Designing an antibody Fv against alanine--tRNA ligase

Target, alanine--tRNA ligase from Enterobacteriaceae (possibly a single domain): MLATVAEGKVSLIAGVSKDVTDRVKAGELIGMVAQQVGGKGGGRPDMAQAGGTDAAALPAALASVKGWVSAKLQ

Starting Fv, with VH and VL each numbered sequentially: VH: EVQLVESGGGLVQPGGSLRLSCATSGFTFLFYQMSWVRQPPGKALEWLGFIRNIIQGETTEYSASVKGRFSISRDNSQSILYLQMNTLRAEDSATYYCARSGIGFNNFDYWGQGTSVTVSS VL: DIVMTQSPSSLAVSAGEKVTMSCKSSQSYPPDNNTKLDVAWYQQKPGQSPKLLIYWNKYRESGVPDRFTGSGSGTDFTLTINGVQAEDLAVYYCKQDNSPYTFGGGTKLELK

This is the structural model for those sequences.
Amino acid sequence: MLATVAEGKVSLIAGVSKDVTDRVKAGELIGMVAQQVGGKGGGRPDMAQAGGTDAAALPAALASVKGWVSAKLQ
Amino acid sequence: EVQLVESGGGLVQPGGSLRLSCATSGFTFLFYQMSWVRQPPGKALEWLGFIRNIIQGETTEYSASVKGRFSISRDNSQSILYLQMNTLRAEDSATYYCARSGIGFNNFDYWGQGTSVTVSS
Amino acid sequence: DIVMTQSPSSLAVSAGEKVTMSCKSSQSYPPDNNTKLDVAWYQQKPGQSPKLLIYWNKYRESGVPDRFTGSGSGTDFTLTINGVQAEDLAVYYCKQDNSPYTFGGGTKLELK
């Protein structure tokens, strides 16, 4: 997951290896993070992007990625 | 500094073809969705279509008014957006703008100055 | 296609007054995806290219003065200018953000 902040806007890019896309989809991951930063997004199972408006929430949103992915891989 | 510069407009006869270019600089072009928007003299803006960025697969979508006649492409190595216009009609006469959408956004944060197209016999 | 209807088509106000203009959509969600319909507002001054003012109904683009406020949801959206200034003479367009994107017909703001 890559993120940038410019002029108060958040931009997010997520990638998932094609051999695990049946368990973890980039579009679902990006949606989970985007919701926390006041945004929306989507994409393919292996590549997705999103925008957001709440840069202050971004560190906590990124910190949630590991737990979310771990839950999906069980 | 983000810049978008349209070119290729001019006078063309009905049924003719024209290719517009949008030269871009000041950003990493391949990561940005790009649109074409036109405005007939004294009339409202009309979105024509877009081409997605590399993350979204560089696919295109078009308005019903131009689908099948117009084609959008991009050259990511030269950072140029194109609009190929075929089977031109008088109602295609307008100023044509290129516009950029931020990564993860669908609104047009930067616009070119526009290029004028006149379709007249 | 989602039709965006702007009203009024034009209005004239004195400097310092509050202006409200309306944008209404023919539907609130695209039938095929559950995504909420969001609206952007663009300002086009005479002889210039459009400029983004408001995105996702209510967020101001960087560099846009606080007097510009966007609001609304569902099918009804509003742009408000609180204390109109001379440089605000322009046509204002709303656009809905689900492909195929559609603009409203515009509201022309004139100063008395």

Every structure and binding effect described here is computed, not measured.

1. What does VH I55T/F105L with VL Y55V do? VH I55 lies against target I13, M47 and A48, while both aromatic residues touch target K9. Result: The candidate is predicted to be strongly deleterious. No reliable complex emerges, perhaps because all three side chains lose nonpolar surface.

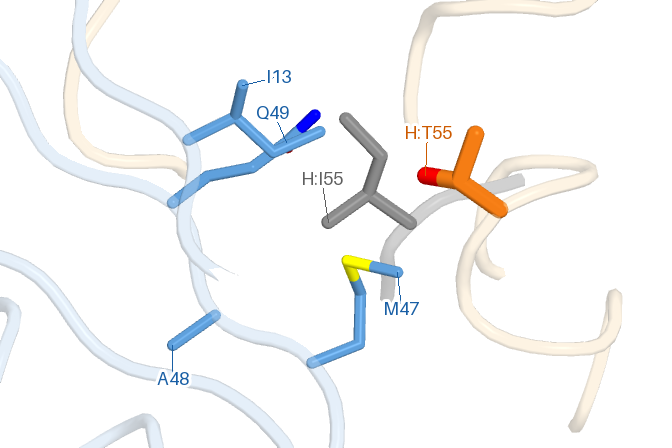
VH I55T near target I13, M47, A48 and Q49, with the old side chain gray, the new one orange and target residues blue. Here and below, any dashes link polar atoms that lie close in one sampled model; a bond that most other predictions lack is treated as absent in the text.

2. How does VH F105L with VL D38N/Y59F/S62N fare? VH F105 touches target K9 and G51, and the VL residues meet target K40, T53 and E7, respectively. Result: A strongly deleterious effect is predicted, with no dependable binding geometry. F105L recurs, making it a suspect, though it is not isolated.

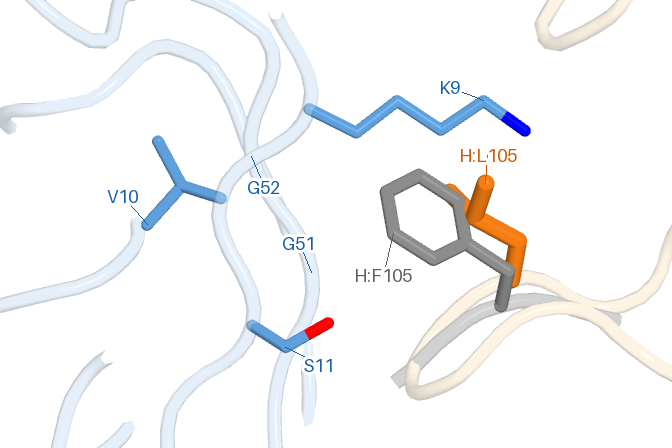
VH F105L overlaid on the parent pose, near target K9, G51 and G52.

3. What follows from VH F105D with VL T35F/W56D/E61L? VL W56 covers target G39, K40 and G51 to T53, and VL T35 grazes that lysine. Target K9 touches VH F105 and pairs with VL E61. Result: The set is predicted to be strongly deleterious, leaving the Fv's placement uncertain. Small, charged aspartates probably cannot replace broad rings on this glycine-rich surface.

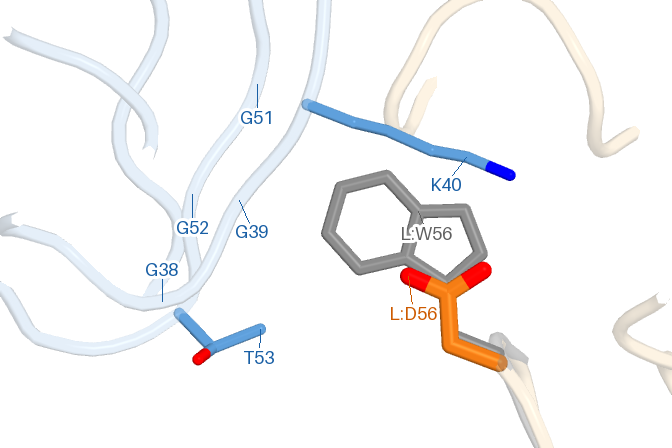
VL W56D overlaid on the parent pose, near target G39, K40 and G51 to T53.

4. What about VH D109T with VL Y55S/Y59G/D97G? Target K9 meets VL Y55 and, faintly, VH D109. VL Y59 touches target T53, and VL D97 pairs with target K40. Result: The prediction is strongly deleterious, without a trustworthy complex. Removing two rings and a salt bridge may strip away too much support.

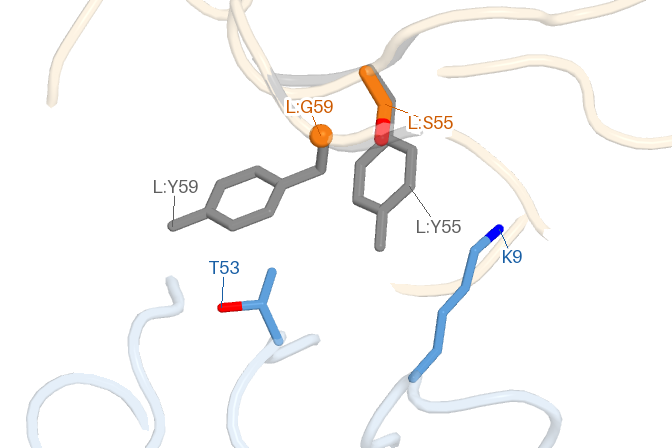
VL Y55S/Y59G overlaid on the parent pose, near target K9 and T53.

5. What happens with VH I55V/G102P and VL Y59N? VH I55 contacts target I13, M47 and A48, VH G102 has no lasting contact, and VL Y59 rests on target T53. Result: This candidate is predicted to be beneficial and becomes the parent sequence. VH V55 keeps those contacts and adds target Q49, VH P102 reaches target K9, and VL N59 only brushes target T53. VH F31 and F105 gain target I13 and G52, respectively, while VH G104 loses its backbone hydrogen bond to target G51. Proline may stiffen CDR-H3 usefully, but the credit cannot be divided.

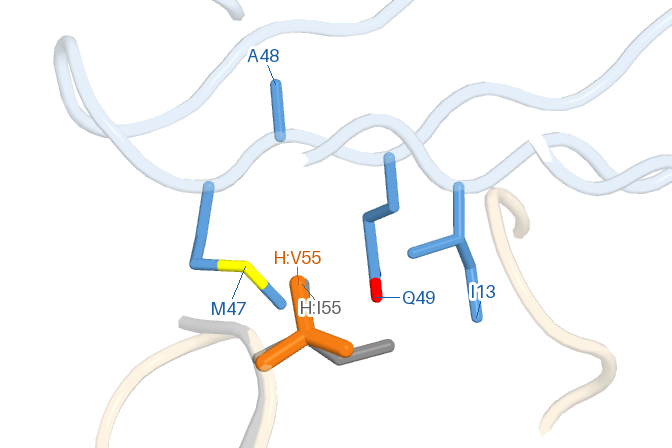
VH I55V near target I13, M47, A48 and Q49.

6. What does VH N53T/G104Y with VL Y55M do? VH N53 hydrogen-bonds to target Q49, VH G104 skims target K40 and Q49 to G51, and VL Y55 touches target K9. Result: The changes are predicted to be strongly deleterious, and no clear pose forms. One possibility is that tyrosine cannot fit where glycine approaches the target strand.

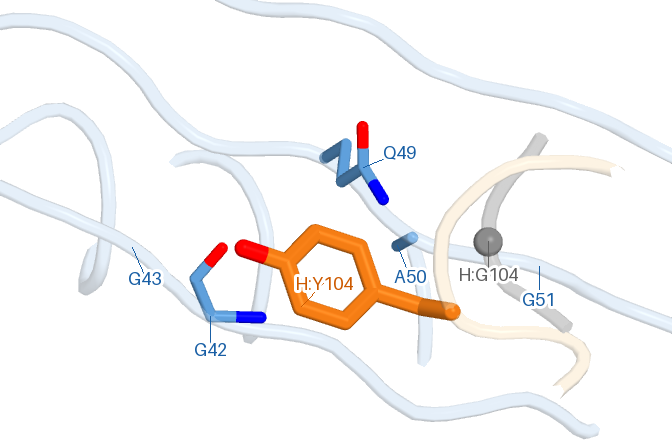
VH G104Y overlaid on the parent pose, near target Q49, A50 and G51.

7. How does VH Q56I with VL D38G/N59Y compare? VH Q56 hydrogen-bonds to target Q49, VL D38 forms a salt bridge with target K40, and VL N59 grazes target T53. Result: The combination is predicted to be neutral, so the parent sequence stays. VH I56 touches target Q49 without a hydrogen bond, the salt bridge disappears, and VL Y59 regains its packing on target T53. Either the lost bonds matter little or the tyrosine offsets them.

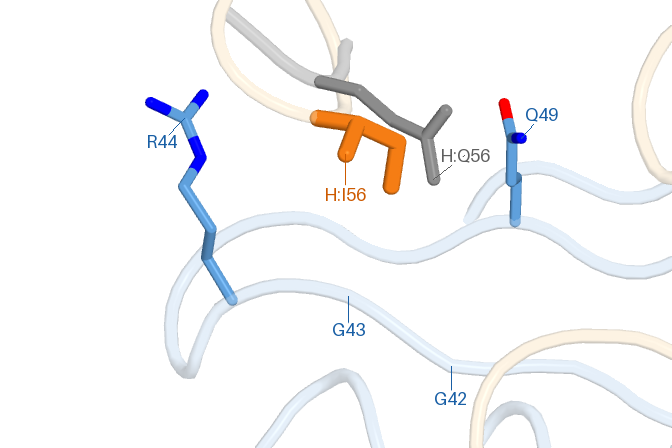
VH Q56I near target G42, G43, R44 and Q49.

8. What follows from VH N53E/I103L with VL Y55N? VH N53 bonds to target Q49, VH I103 sits against target S11, I13 and Q49, and VL Y55 meets target K9. Result: The predicted effect is strongly deleterious. VH L103 preserves its contacts, but VH E53 hardly reaches target Q49, VL N55 loses target K9, and VH V55 loses its backbone hydrogen bond to target R44. These losses seem to outweigh gains elsewhere, including a salt bridge from VH D109 to target K9.

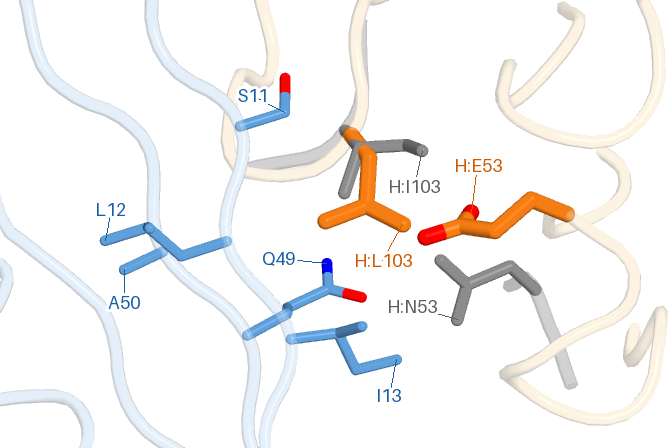
VH N53E/I103L near target S11, I13 and Q49.

9. What about VH G57R/P102T/F105Y? VH G57 brushes target R44, VH P102 touches target K9, and VH F105 lies on target K9, G51 and G52. Result: This trio is predicted to be strongly deleterious, with the binding mode unresolved. Arginine may repel target R44, and the phenylalanine site may have no room for a hydroxyl.

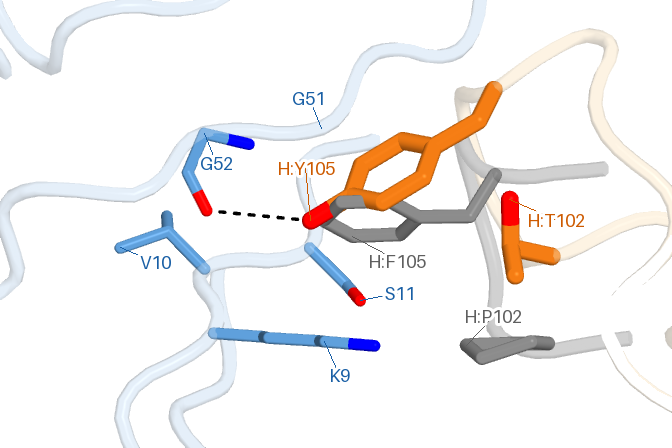
VH P102T/F105Y near target K9, S11, G51 and G52.

10. What happens with VH I54K/Q56M/I103F/G104W? VH I54 grazes target R44, VH Q56 bonds to target Q49, VH I103 contacts target S11, I13 and Q49, and VH G104 skims target Q49 to G51. Result: A strongly deleterious outcome is predicted, and the Fv cannot be placed reliably. Two large rings probably crowd CDR-H3 against the target strands.

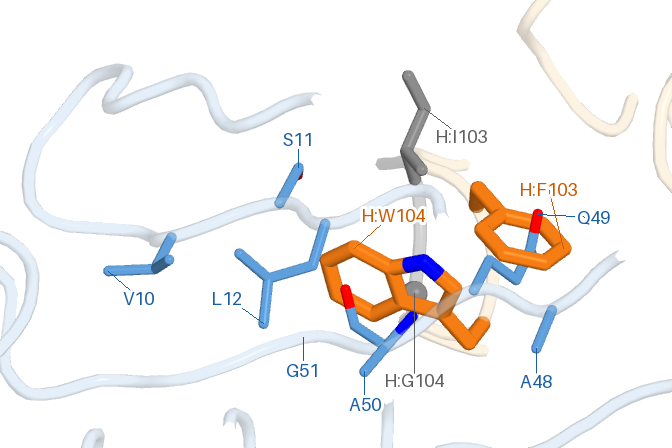
VH I103F/G104W overlaid on the parent pose, near target S11 and Q49 to G51.

11. How does VH I54V/F105L with VL D38N/S62G fare? VH I54 brushes target R44, VH F105 covers target K9, G51 and G52, VL D38 pairs with target K40, and VL S62 touches target E7. Result: The candidate is predicted to be strongly deleterious and yields no convincing complex. Candidate 7 tolerates losing the same salt bridge, so suspicion falls more on F105L.

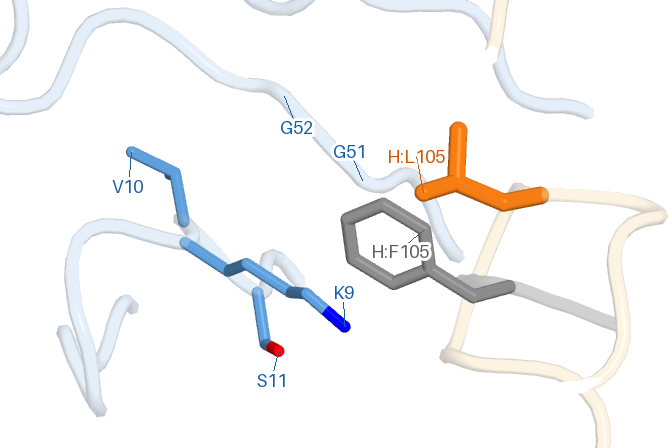
VH F105L near target K9, G51 and G52.

12. What does VH F31L/Q56E/I103L do? VH F31 touches target I13, VH Q56 bonds to target Q49, and VH I103 meets target S11, I13 and Q49. Result: Predicted to be beneficial, all three changes enter the parent sequence. VH E56 and L103 keep their predecessors' contacts, while VH L31 only grazes target I13. VH V55 slips off target A48, and VH P102 off target K9. The contacts do not explain the gain.

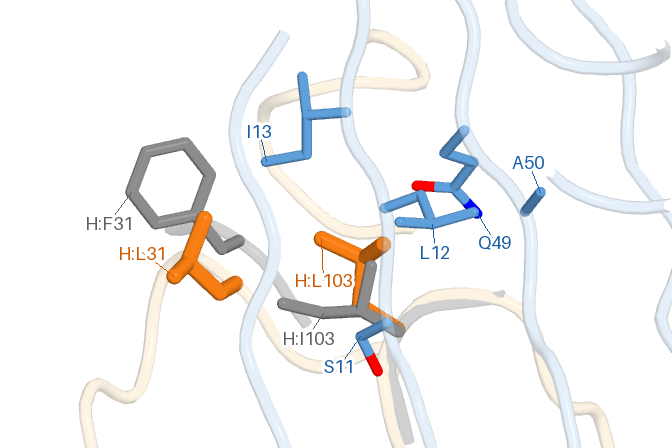
VH F31L/I103L near target S11, I13 and Q49.

13. What follows from VH L31F/V55I/E56Q/L103I? VH V55 and L103 both contact target I13 and Q49, VH L31 brushes the former, and VH E56 bonds to the latter. Result: These reversions are predicted to be deleterious. VH F31, I55 and P102 recover their packing on target I13, A48 and K9, respectively, so added contact alone is a poor guide here.

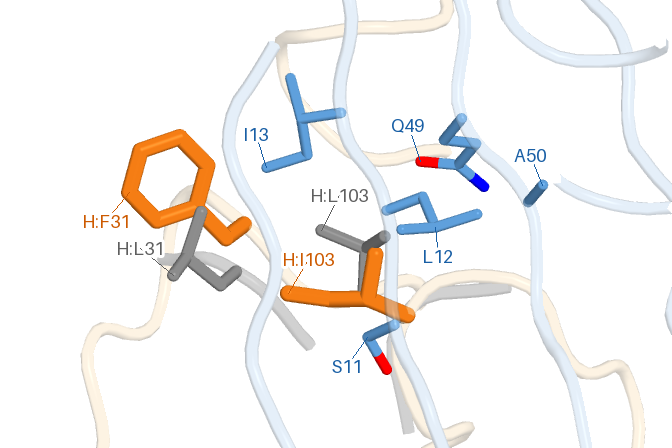
VH L31F/L103I near target S11, I13 and Q49.

14. What about VH E56L/G104Y/Y110H? VH E56 and Y110 hydrogen-bond to target Q49 and E7, respectively, and VH G104 lightly meets target K40 and Q49 to G51. Result: The set is predicted to be strongly deleterious, with no settled pose. Crowding at VH 104 would fit candidates 6 and 10 too, although disturbed hydrogen bonds could contribute.

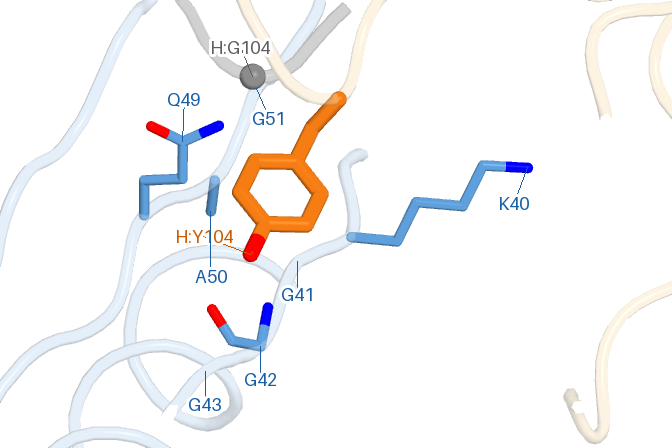
VH G104Y overlaid on the parent pose, near target K40 and Q49 to G51.

15. How does VH Y32D/G57D/N106D with VL T35G compare? None of the old residues touches the target consistently. Result: The candidate is predicted to be beneficial and becomes the parent sequence. VH D57 in CDR-H2 forms a salt bridge with target R44, the other new residues make no lasting contact, and VH Y110 adds packing against target E7. Charge pairing is a plausible reason, consistent with arginine at VH 57 in candidate 9, but it is not isolated.

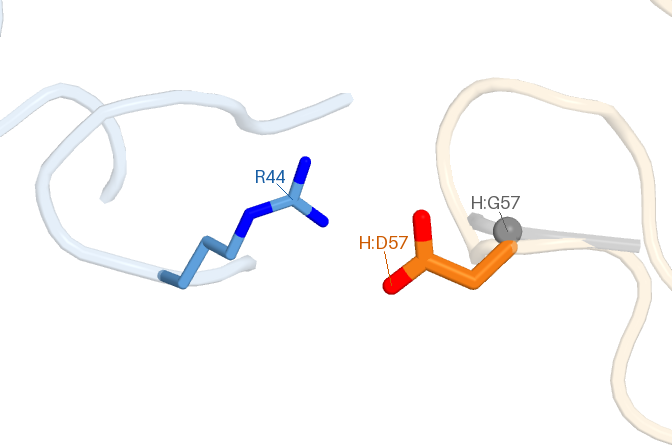
VH G57D near target R44.

Candidate 15 is the best overall. Its accumulated changes, VH F31L/Y32D/I55V/Q56E/G57D/G102P/I103L/N106D and VL T35G/Y59N, are together predicted to be strongly beneficial relative to the start.

Final Fv: VH: EVQLVESGGGLVQPGGSLRLSCATSGFTFLLDQMSWVRQPPGKALEWLGFIRNIVEDETTEYSASVKGRFSISRDNSQSILYLQMNTLRAEDSATYYCARSPLGFDNFDYWGQGTSVTVSS VL: DIVMTQSPSSLAVSAGEKVTMSCKSSQSYPPDNNGKLDVAWYQQKPGQSPKLLIYWNKNRESGVPDRFTGSGSGTDFTLTINGVQAEDLAVYYCKQDNSPYTFGGGTKLELK

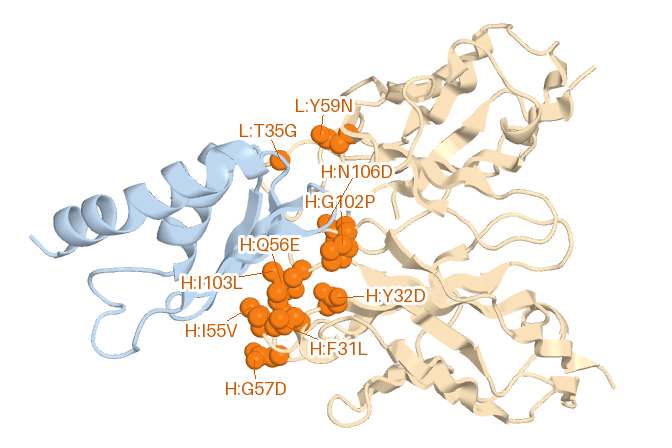
The final complex, with the target pale blue, the binder pale orange and side chains that differ from the start as orange spheres.

For this target, the predictions favor modest aliphatic side chains around target I13 and Q49: valine at VH 55 and leucine at VH 103, which also make backbone hydrogen bonds with target R44 and S11, respectively. They favor keeping the rings of VH F105, VL W56 and framework VL Y55 over target K9 and G51 to T53. Polar partners complete the modelled interface: VH N53 and E56 for target Q49, VH D57 for target R44, VH Y110 for target E7, VL E61 for target K9 and, perhaps dispensably, VL D38 for target K40.

The predictions disfavor bulky rings at VH 104, positive charge near target R44, and replacing VH N53, VH F105, VL Y55 or VL W56. Every candidate combines several changes, so each single-position preference remains an inference.